Substitutions in an antibody Fv against spore coat protein Z

The target was spore coat protein Z from Bacillaceae, possibly a single domain of it: METCKSCACHYFKDAKKGISFLLILDGSNEPLSLGQTERPTELSFVCFKDNCCVTFSYLTAEREVQLVILNCEEIAVVIPLD

The starting antibody Fv was: VH: QVQLVQSGAEVKKPGSSVKVSCKASGGNFGLFVMSWVRQAPGQGLEWMGWILPLDGTANYAQKFQGRVIITADESSNTAYMELNSLKSEDTAVYYCAKAAHRERGFYVIYSPSIFDIWGQGTMVTVSS VL: DIVLTQTPLSLPVSLGDQASISCRSSQSYLYSDGRSTVHWYLQKPGQSPKLLIYKVSNRASGVPDRFSGSGSGTDFTLKISRVEAEDLGVYFCSQQPNLSLLTFGAGTKLELK

Predicted structure:
């Protein structure tokens, strides 16, 4: 089975570290929120791996850094931030 | 149920290198984030860096940038820390530690500063 | 450049005493909305550190309820309502504001009088 075929996967193969994004996952109409609020989480790109894993960092409301790893095949929309 | 077992004590000369291993049992090593923390005799804790074994991503404390290499071998469930150009002030107990994580269906969230499992420590002595 | 200042550095107690340990972060401007976090570890003599309290007030698995954490902004406190012999050791607080910066306090040694 061929993996990493989505537009999001292709996008992150060439993404630069430190660029920030909002993401919408498959099956959602809203940007991903990893906190307990409706506010979208701003995710900073860390790395992409050929196993379709994409790693981001973000800050909690308490300003502590966290990491999140996603399968890029589960990302429906990538929204770059300036 | 997750256990981290480190390699044995080492005595090294200044200018040499040391490579400490940390073998995980239990859990899914590919989903861990592993940190290395050292403690000089009678001193506090000093964070050195972390690695994500799944993709090999590592990040280092500025103090150790250029001298430390953190790696992982997913096939053996083992993380490694190599410290180069050893000096007497590098004499310390070196710990590996696993960050807390949560699996949320489509993603895994890590708290890199919350070390929920620690290895037993490896004493590295640097003396002439 | 973050410093976590723990007070006291040494805390002599009798068994059964209440104990209180403070951790102050130098990172005040990054917490202007009053939200912040700290984690606590206990290192018993001859042992590795072990997670005690995470995210200010949450007890790690197996930690007795005589341990409590509180605080906000730059000031955090760990309390032990009744010290037992197994609680002796060095307590460290920690913070990580970014991927390349994780800081521990210098430690507070809880010891018998």
């Amino acid at each position: 089975m061929e993996t990493c075929k989505s537009c999001a996967c292709h996008y992150f193969k060439d993404a630069k570290k430190g660029i920030s994004f909002l993401l919408i996952l498959d099956g959602s109409n809203e940007p991903l929120s990893l906190g307990q609020t409706e506010r979208p989480t701003e995710l900073s790109f860390v790395c992409f791996k050929d196993n379709c894993c994409v790693t981001f960092s973000y800050l909690t409301a308490e300003r502590e850094v966290q990491l999140v790893i996603l399968n890029c095949e589960e990302i429906a929309v990538v929204i770059p931030l300036d | 149920q997750v256990q981290l077992v480190q390699s044995g004590a080492e005595v090294k000369k200044p200018g040499s290198s040391v490579k400490v291993s940390c073998k995980a049992s239990g859990g899914n090593f590919g989903l861990f984030v592993m940190s290395w923390v050292r403690q000089a005799p009678g001193q506090g804790l000093e964070w050195m860096g972390w690695i994500l074994p799944l993709d090999g991503t590592a990040n280092y404390a500025q103090k150790f940038q250029g001298r430390v290499i953190i790696t992982a071998d997913e096939s053996s469930n083992t993380a490694y820390m190599e410290l180069n150009s050893l000096k007497s002030e590098d004499t310390a107990v070196y710990y590996c530690a696993k960050a807390a994580h949560r699996e949320r269906g489509f993603y895994v969230i890590y708290s890199p500063s919350i070390f929920d499992i620690w290895g037993q420590g490896t004493m590295v002595t640097v003396s002439s | 450049d973050i410093v976590l200042t723990q007070t006291p550095l040494s805390l002599p107690v009798s068994l059964g005493d209440q104990a209180s340990i403070s951790c102050r972060s130098s990172q005040s401007y990054l917490y202007s909305d009053g939200r912040s976090t700290v984690h606590w570890y206990l290192q018993k003599p001859g042992q590795s550190p072990k997670l005690l309290i995470y995210k200010v007030s949450n007890r790690a698995s197996g930690v007795p309820d005589r341990f409590s954490g509180s605080g906000s902004g730059t000031d955090f406190t760990l309390k032990i309502s009744r010290v037992e012999a197994e609680d002796l050791g060095v307590y460290f607080c920690s913070q990580q504001p970014n991927l390349s910066l994780l800081t521990f306090g210098a430690g507070t040694k809880l010891e018998l009088k």

Numbering is sequential along each chain. The site lay mostly on the target's strands, centred on the stretch from Arg63 to Asn71, which runs from charged side chains into largely hydrophobic ones. Around it lay target Leu25, Leu32, Leu34, Glu62, the helical Glu74 and strand residues from Val46 to Leu59. All structures here were predicted, and effects on binding were computed from them, not measured.

Upon light L30A and S36G, the complex was predicted to form about as readily, so the starting Fv remained the working design. Light Leu30 had packed against target Arg63, which alanine only grazed, suggesting a dispensable contact. Light position 36 stayed marginal to target Glu62.

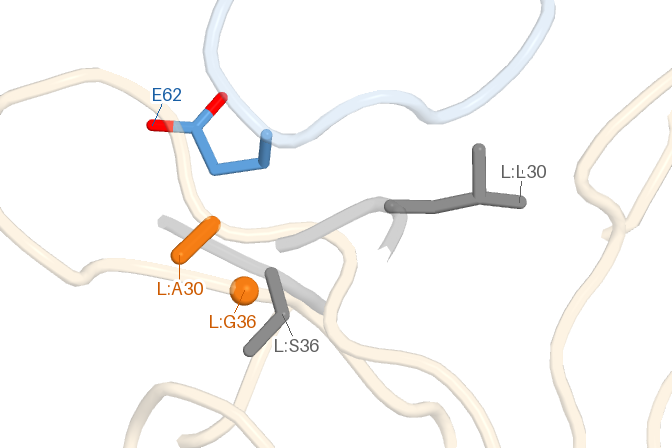
Light L30A and S36G near target Glu62, with the old binder overlaid on the new pose, old side chains gray, new ones orange and target residues blue. Dashes in these pictures mark polar contacts in a single prediction; the text counts only contacts that most of the models share.

Heavy L52D, P112T and S113T with light L99F greatly hindered predicted binding. No reliable pose emerged. The original residues had met target Ile69, Gln66 and Leu67, Glu64, and Ser57, Val65 and Leu67, respectively. A charge beside that isoleucine may have been costly, but the substitutions could not be separated.

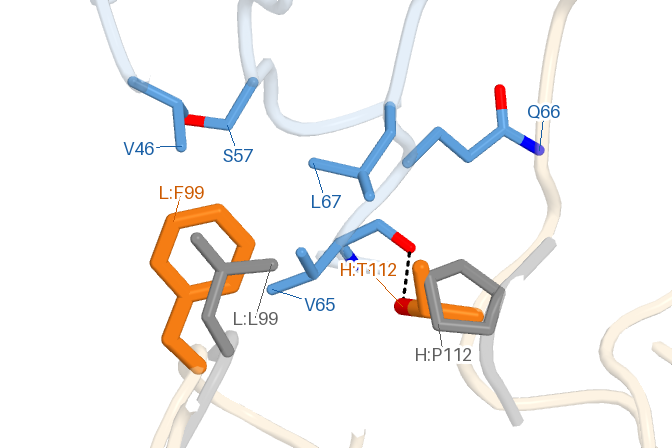
Light L99F and heavy P112T with target Val46, Ser57 and Val65 to Leu67.

The mutant bearing heavy V108L and Y110P underperformed the working design in prediction. Both positions kept their backbone hydrogen bonds, to target Ile69 and Leu67 respectively, and the leucine added packing on Ile69, though heavy Asp55 left target Lys49. The contacts gave no clear explanation; proline may have strained the paired backbone.

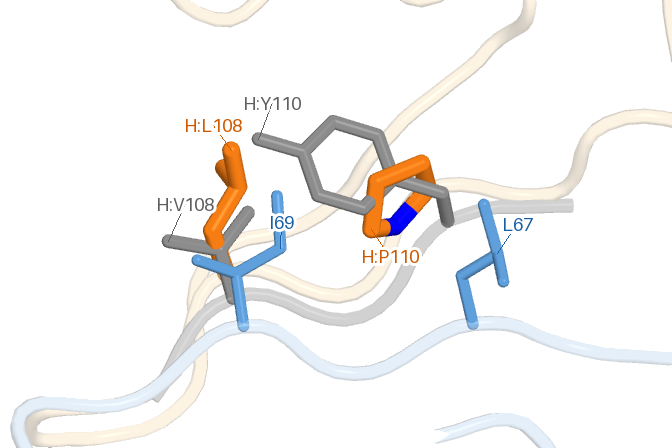
Heavy V108L and Y110P with target Leu67 and Ile69.

With heavy F106R, predicted affinity rose, and this mutant became the working design. Phenylalanine had merely packed against target Glu74. Arginine formed a salt bridge with it, hydrogen-bonded to the backbone of target Asp26 and packed on target Leu25. A long, positive side chain apparently suited this acidic edge.

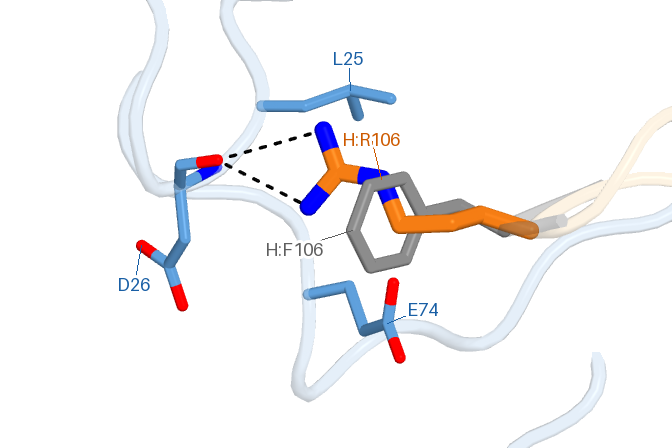
Heavy F106R with target Leu25, Asp26 and Glu74.

The outcome of heavy Y107F, S111R and P112A with light Y29P was a large loss of predicted binding. Heavy Phe107 still lay among target Leu32, Leu34, Val68 and Leu70. However, heavy 111 lost its hydrogen bond to target Gln66, heavy 112 its packing on Gln66 and Leu67, and light 29 its hold on target Arg63. These losses seemed likelier causes than the missing tyrosine hydroxyl.

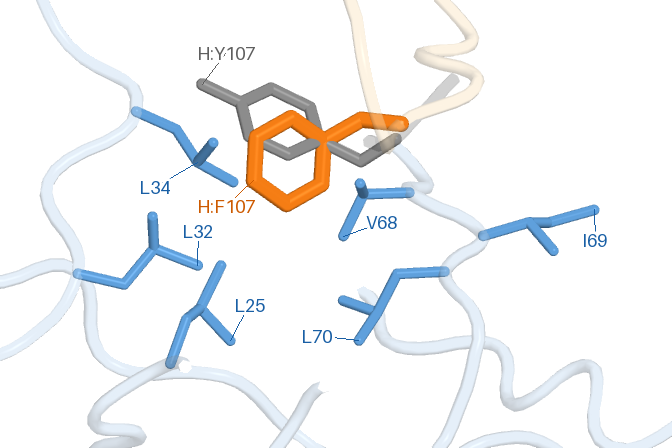
Heavy Y107F with target Leu25, Leu32, Leu34, Val68 and Leu70.

Upon heavy V108T, the modelled complex formed more readily, and the substitution was kept. Threonine, shaped like valine but more polar, preserved the backbone hydrogen bond to target Ile69. Light Arg35 gained a salt bridge to target Glu62 while some packing elsewhere lapsed, but nothing local explained the gain.

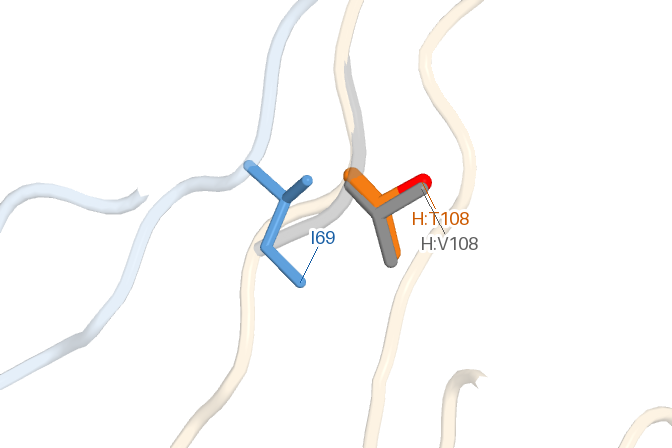
Heavy V108T with target Ile69.

Heavy L54R, D55N and I109Y with light L99I strongly hindered computed binding. Heavy Arg54 gave up packing on target Lys49 and Cys53, and light Ile99 only brushed target Ser57, Val65 and Leu67. Heavy Asn55 gained a hydrogen bond to target Thr55 and heavy Tyr109 reached target Leu34 and Val68, evidently without compensating. Extra positive charge near the target's lysine may also have hurt.

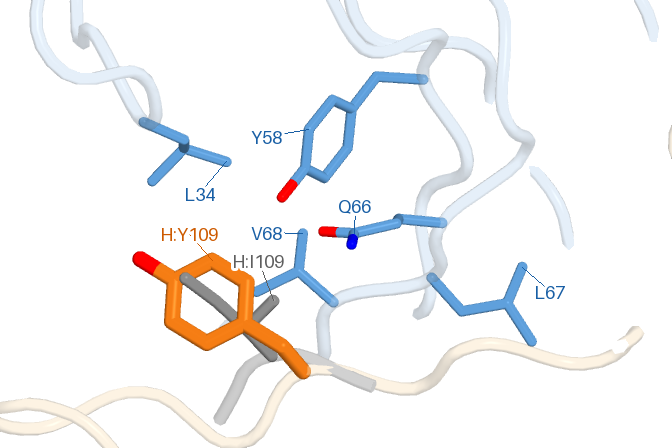
Heavy I109Y with target Leu34, Gln66 and Val68.

The mutant bearing light S32N was predicted to perform like the working design, which stood. Serine had scarcely reached target Arg63 and asparagine made no lasting contact, as befits a peripheral position.

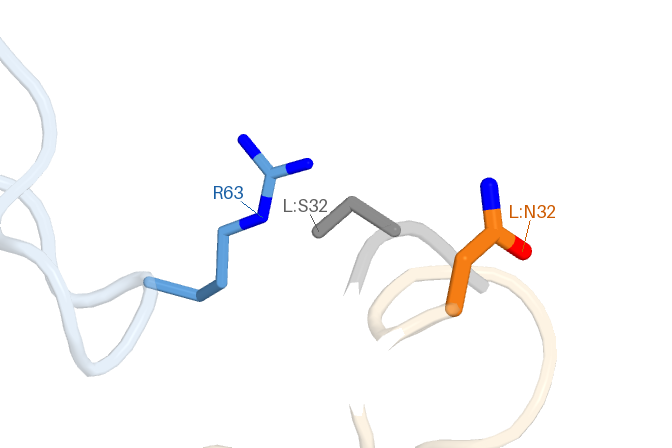
Light S32N near target Arg63.

With heavy P112W and light R35K, Q96W and P97Q, predicted affinity fell sharply. Both tryptophans found packing, but light 96 traded its backbone pairing with target Val65 for a hydrogen bond to the backbone of target Arg63, and light 35 lost its salt bridge to target Glu62. The added bulk may have disturbed a close fit.

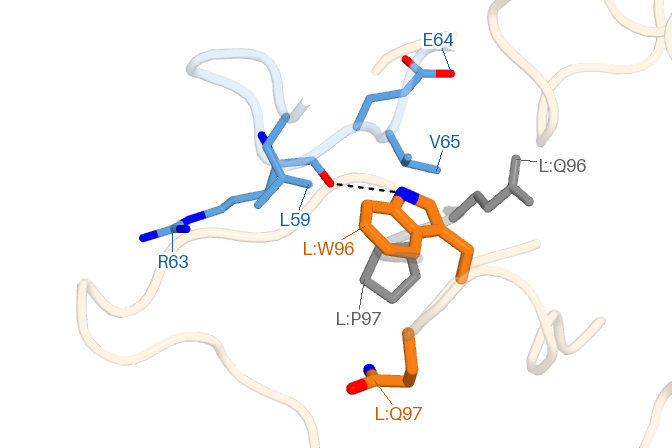
Light Q96W and P97Q with target Leu59 and Arg63 to Val65.

The outcome of heavy D55R and S111G with light N98D and L99G was a severe loss of predicted binding, with no dependable pose. The glycines removed side chains that had bonded to target Gln66 and packed on target Ser57, Val65 and Leu67. The arginine reversed a charge beside target Lys49. Any of these could have contributed.

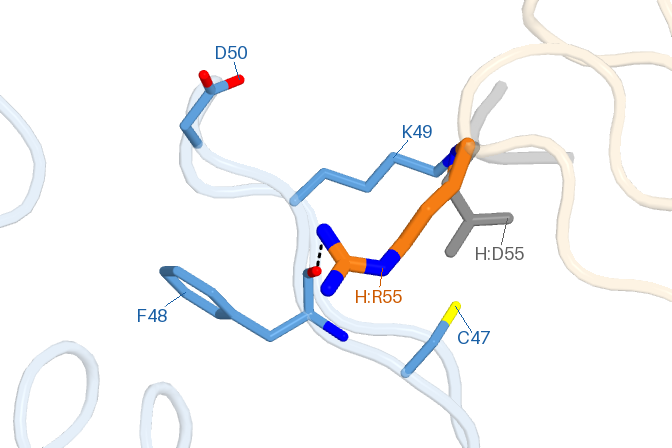
Heavy D55R with target Cys47 to Asp50.

Upon light T37N and K55S, the complex was expected to form about as readily, and neither was kept. Asparagine, small and polar like threonine, still packed on target Glu62 and Glu64. Light Lys55 had only skimmed target Gln66, so serine had little to lose.

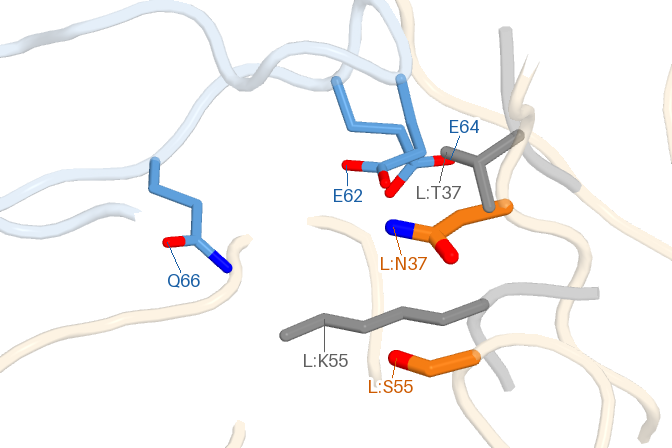
Light T37N and K55S with target Glu62, Glu64 and Gln66.

Heavy P112V with light S32W, T37K and Q96W markedly hindered predicted binding. Light Trp96 again lacked the backbone pairing with target Val65. Light Lys37 lost contact with target Glu64 and formed no salt bridge despite its acidic neighbours, while heavy Val112 held target Leu67 but not Gln66. Together these changes appeared to loosen the grip on the strand.

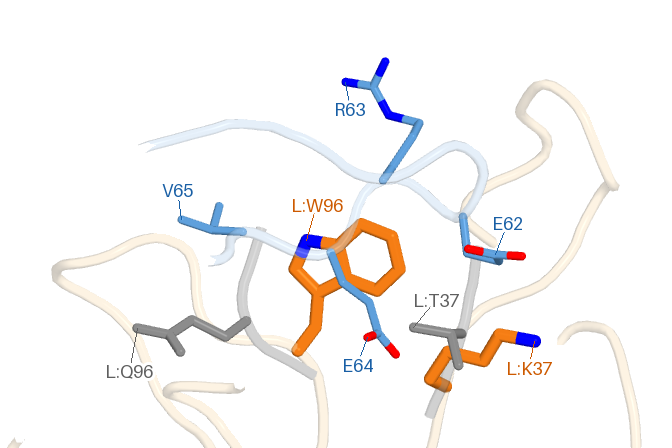
Light Q96W and T37K with target Glu62 to Val65.

The mutant bearing heavy S111T matched the working design in prediction and was not adopted. Threonine kept the hydrogen bond to target Gln66 and added packing on target Glu64, suggesting that either small hydroxyl residue served.

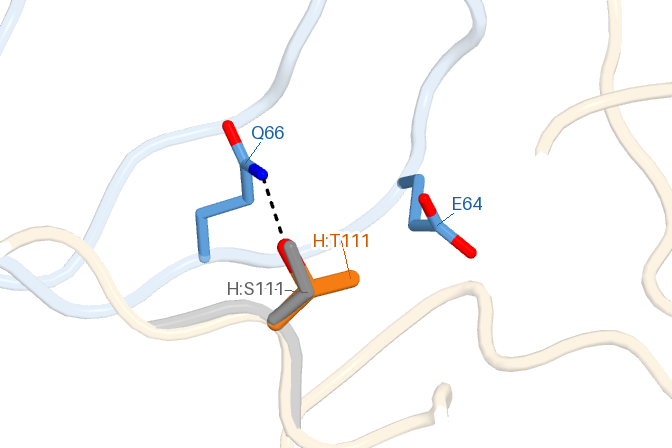
Heavy S111T with target Glu64 and Gln66.

With light R35P and S36T, predicted affinity rose, and both entered the working design. Light 35 surrendered its packing on target Ala61 and its salt bridge to target Glu62. Light Thr36, however, hydrogen-bonded to the Glu62 backbone, partly through its own backbone, where serine had hardly made contact. Proline may have shaped the loop for this, though neither substitution was tried alone.

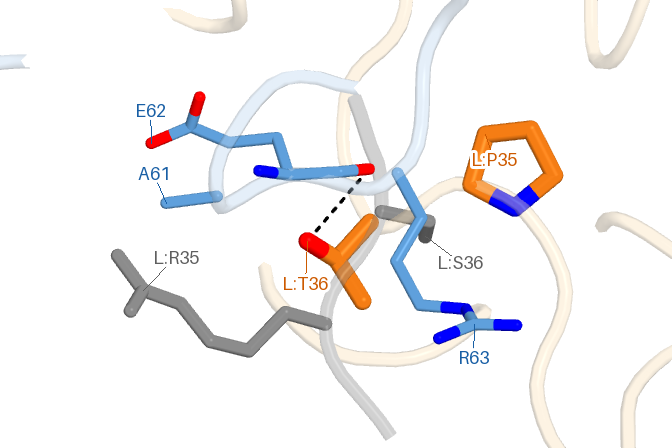
Light R35P and S36T with target Ala61 to Arg63, the old binder overlaid on the new pose.

The outcome of light T37L was a loss of predicted binding. Leucine still packed on target Glu62 and Glu64, while heavy Trp50 and Asp55 lost packing on target Leu67 and Lys49, respectively. Since asparagine had been tolerated, a larger, nonpolar side chain probably fitted poorly against the glutamates.

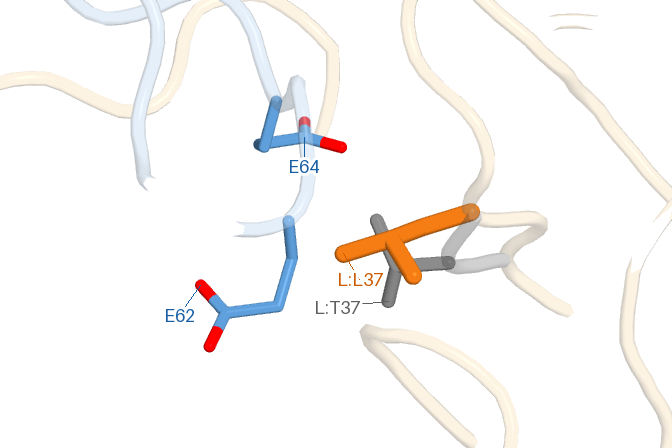
Light T37L with target Glu62 and Glu64.

Upon heavy L54V and I109V with light T36L and L99Y, the modelled complex formed far less readily. Light Leu36 lost the bonds to target Glu62, and light Tyr99 shifted from target Val65 and Leu67 toward target Val46. Heavy Val54 bonded to target Lys49 but no longer packed on target Cys53 and Ile69. These losses plausibly added up.

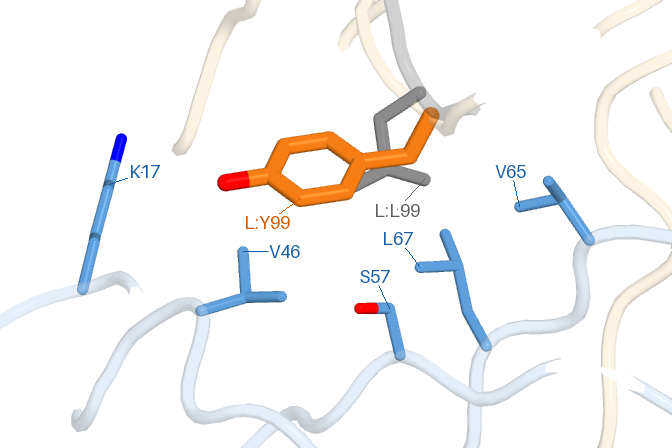
Light L99Y with target Val46, Ser57, Val65 and Leu67.

Heavy V33M, L54I, T57V and R104Y helped predicted binding and were carried forward. Heavy Met33 packed on target Leu67 and heavy Val57 on target Cys47, where their predecessors had made only glancing contact. Heavy Ile54 kept target Cys53 and gained a backbone hydrogen bond with target Lys49, as heavy Leu52 took over target Ile69. Heavy 104 made no persistent contact in either form. Fuller hydrophobic packing was a likely cause, but no single substitution could be credited.

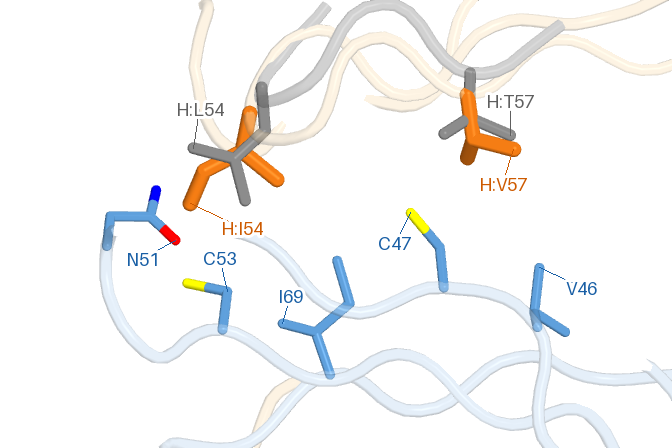
Heavy L54I and T57V with target Cys47, Cys53 and Ile69.

That mutant was the best overall, predicted to bind far better than the start and with a confident interface. It combined heavy V33M, L54I, T57V, R104Y, F106R and V108T with light R35P and S36T: VH: QVQLVQSGAEVKKPGSSVKVSCKASGGNFGLFMMSWVRQAPGQGLEWMGWILPIDGVANYAQKFQGRVIITADESSNTAYMELNSLKSEDTAVYYCAKAAHREYGRYTIYSPSIFDIWGQGTMVTVSS VL: DIVLTQTPLSLPVSLGDQASISCRSSQSYLYSDGPTTVHWYLQKPGQSPKLLIYKVSNRASGVPDRFSGSGSGTDFTLKISRVEAEDLGVYFCSQQPNLSLLTFGAGTKLELK

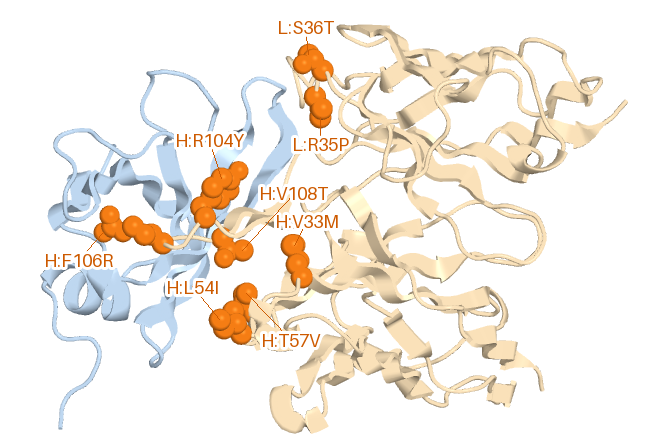
The final complex, target pale blue and binder pale orange, with side chains that differ from the start as orange spheres.

The predictions favored a binder that paired its backbone with the target's: heavy Thr108 with Ile69, heavy Tyr110 with Leu67, light Gln96 with Val65 and light Thr36 with Glu62. They favored hydrophobic cover around that strand, from heavy Met33, Trp50 and Leu52 and light Leu99 on target Leu67, the aromatic heavy Tyr107 in the target's leucine patch, and heavy Ile54 and Val57 on the target's cysteines.

At the polar edges, the preferred arrangement was heavy Arg106 against target Glu74, a small hydroxyl residue at heavy 111 for target Gln66, and a small polar residue at light 37. Heavy Ser113 and light His39 bonded to target Glu64, and light Asp33 paired with target Arg63. Leucine at light 37 was disfavored. So was every mutant that replaced light Leu99 or heavy Pro112, or put tryptophan at light 96 or arginine at heavy 54 or 55, although those substitutions always came with others, leaving their individual costs uncertain.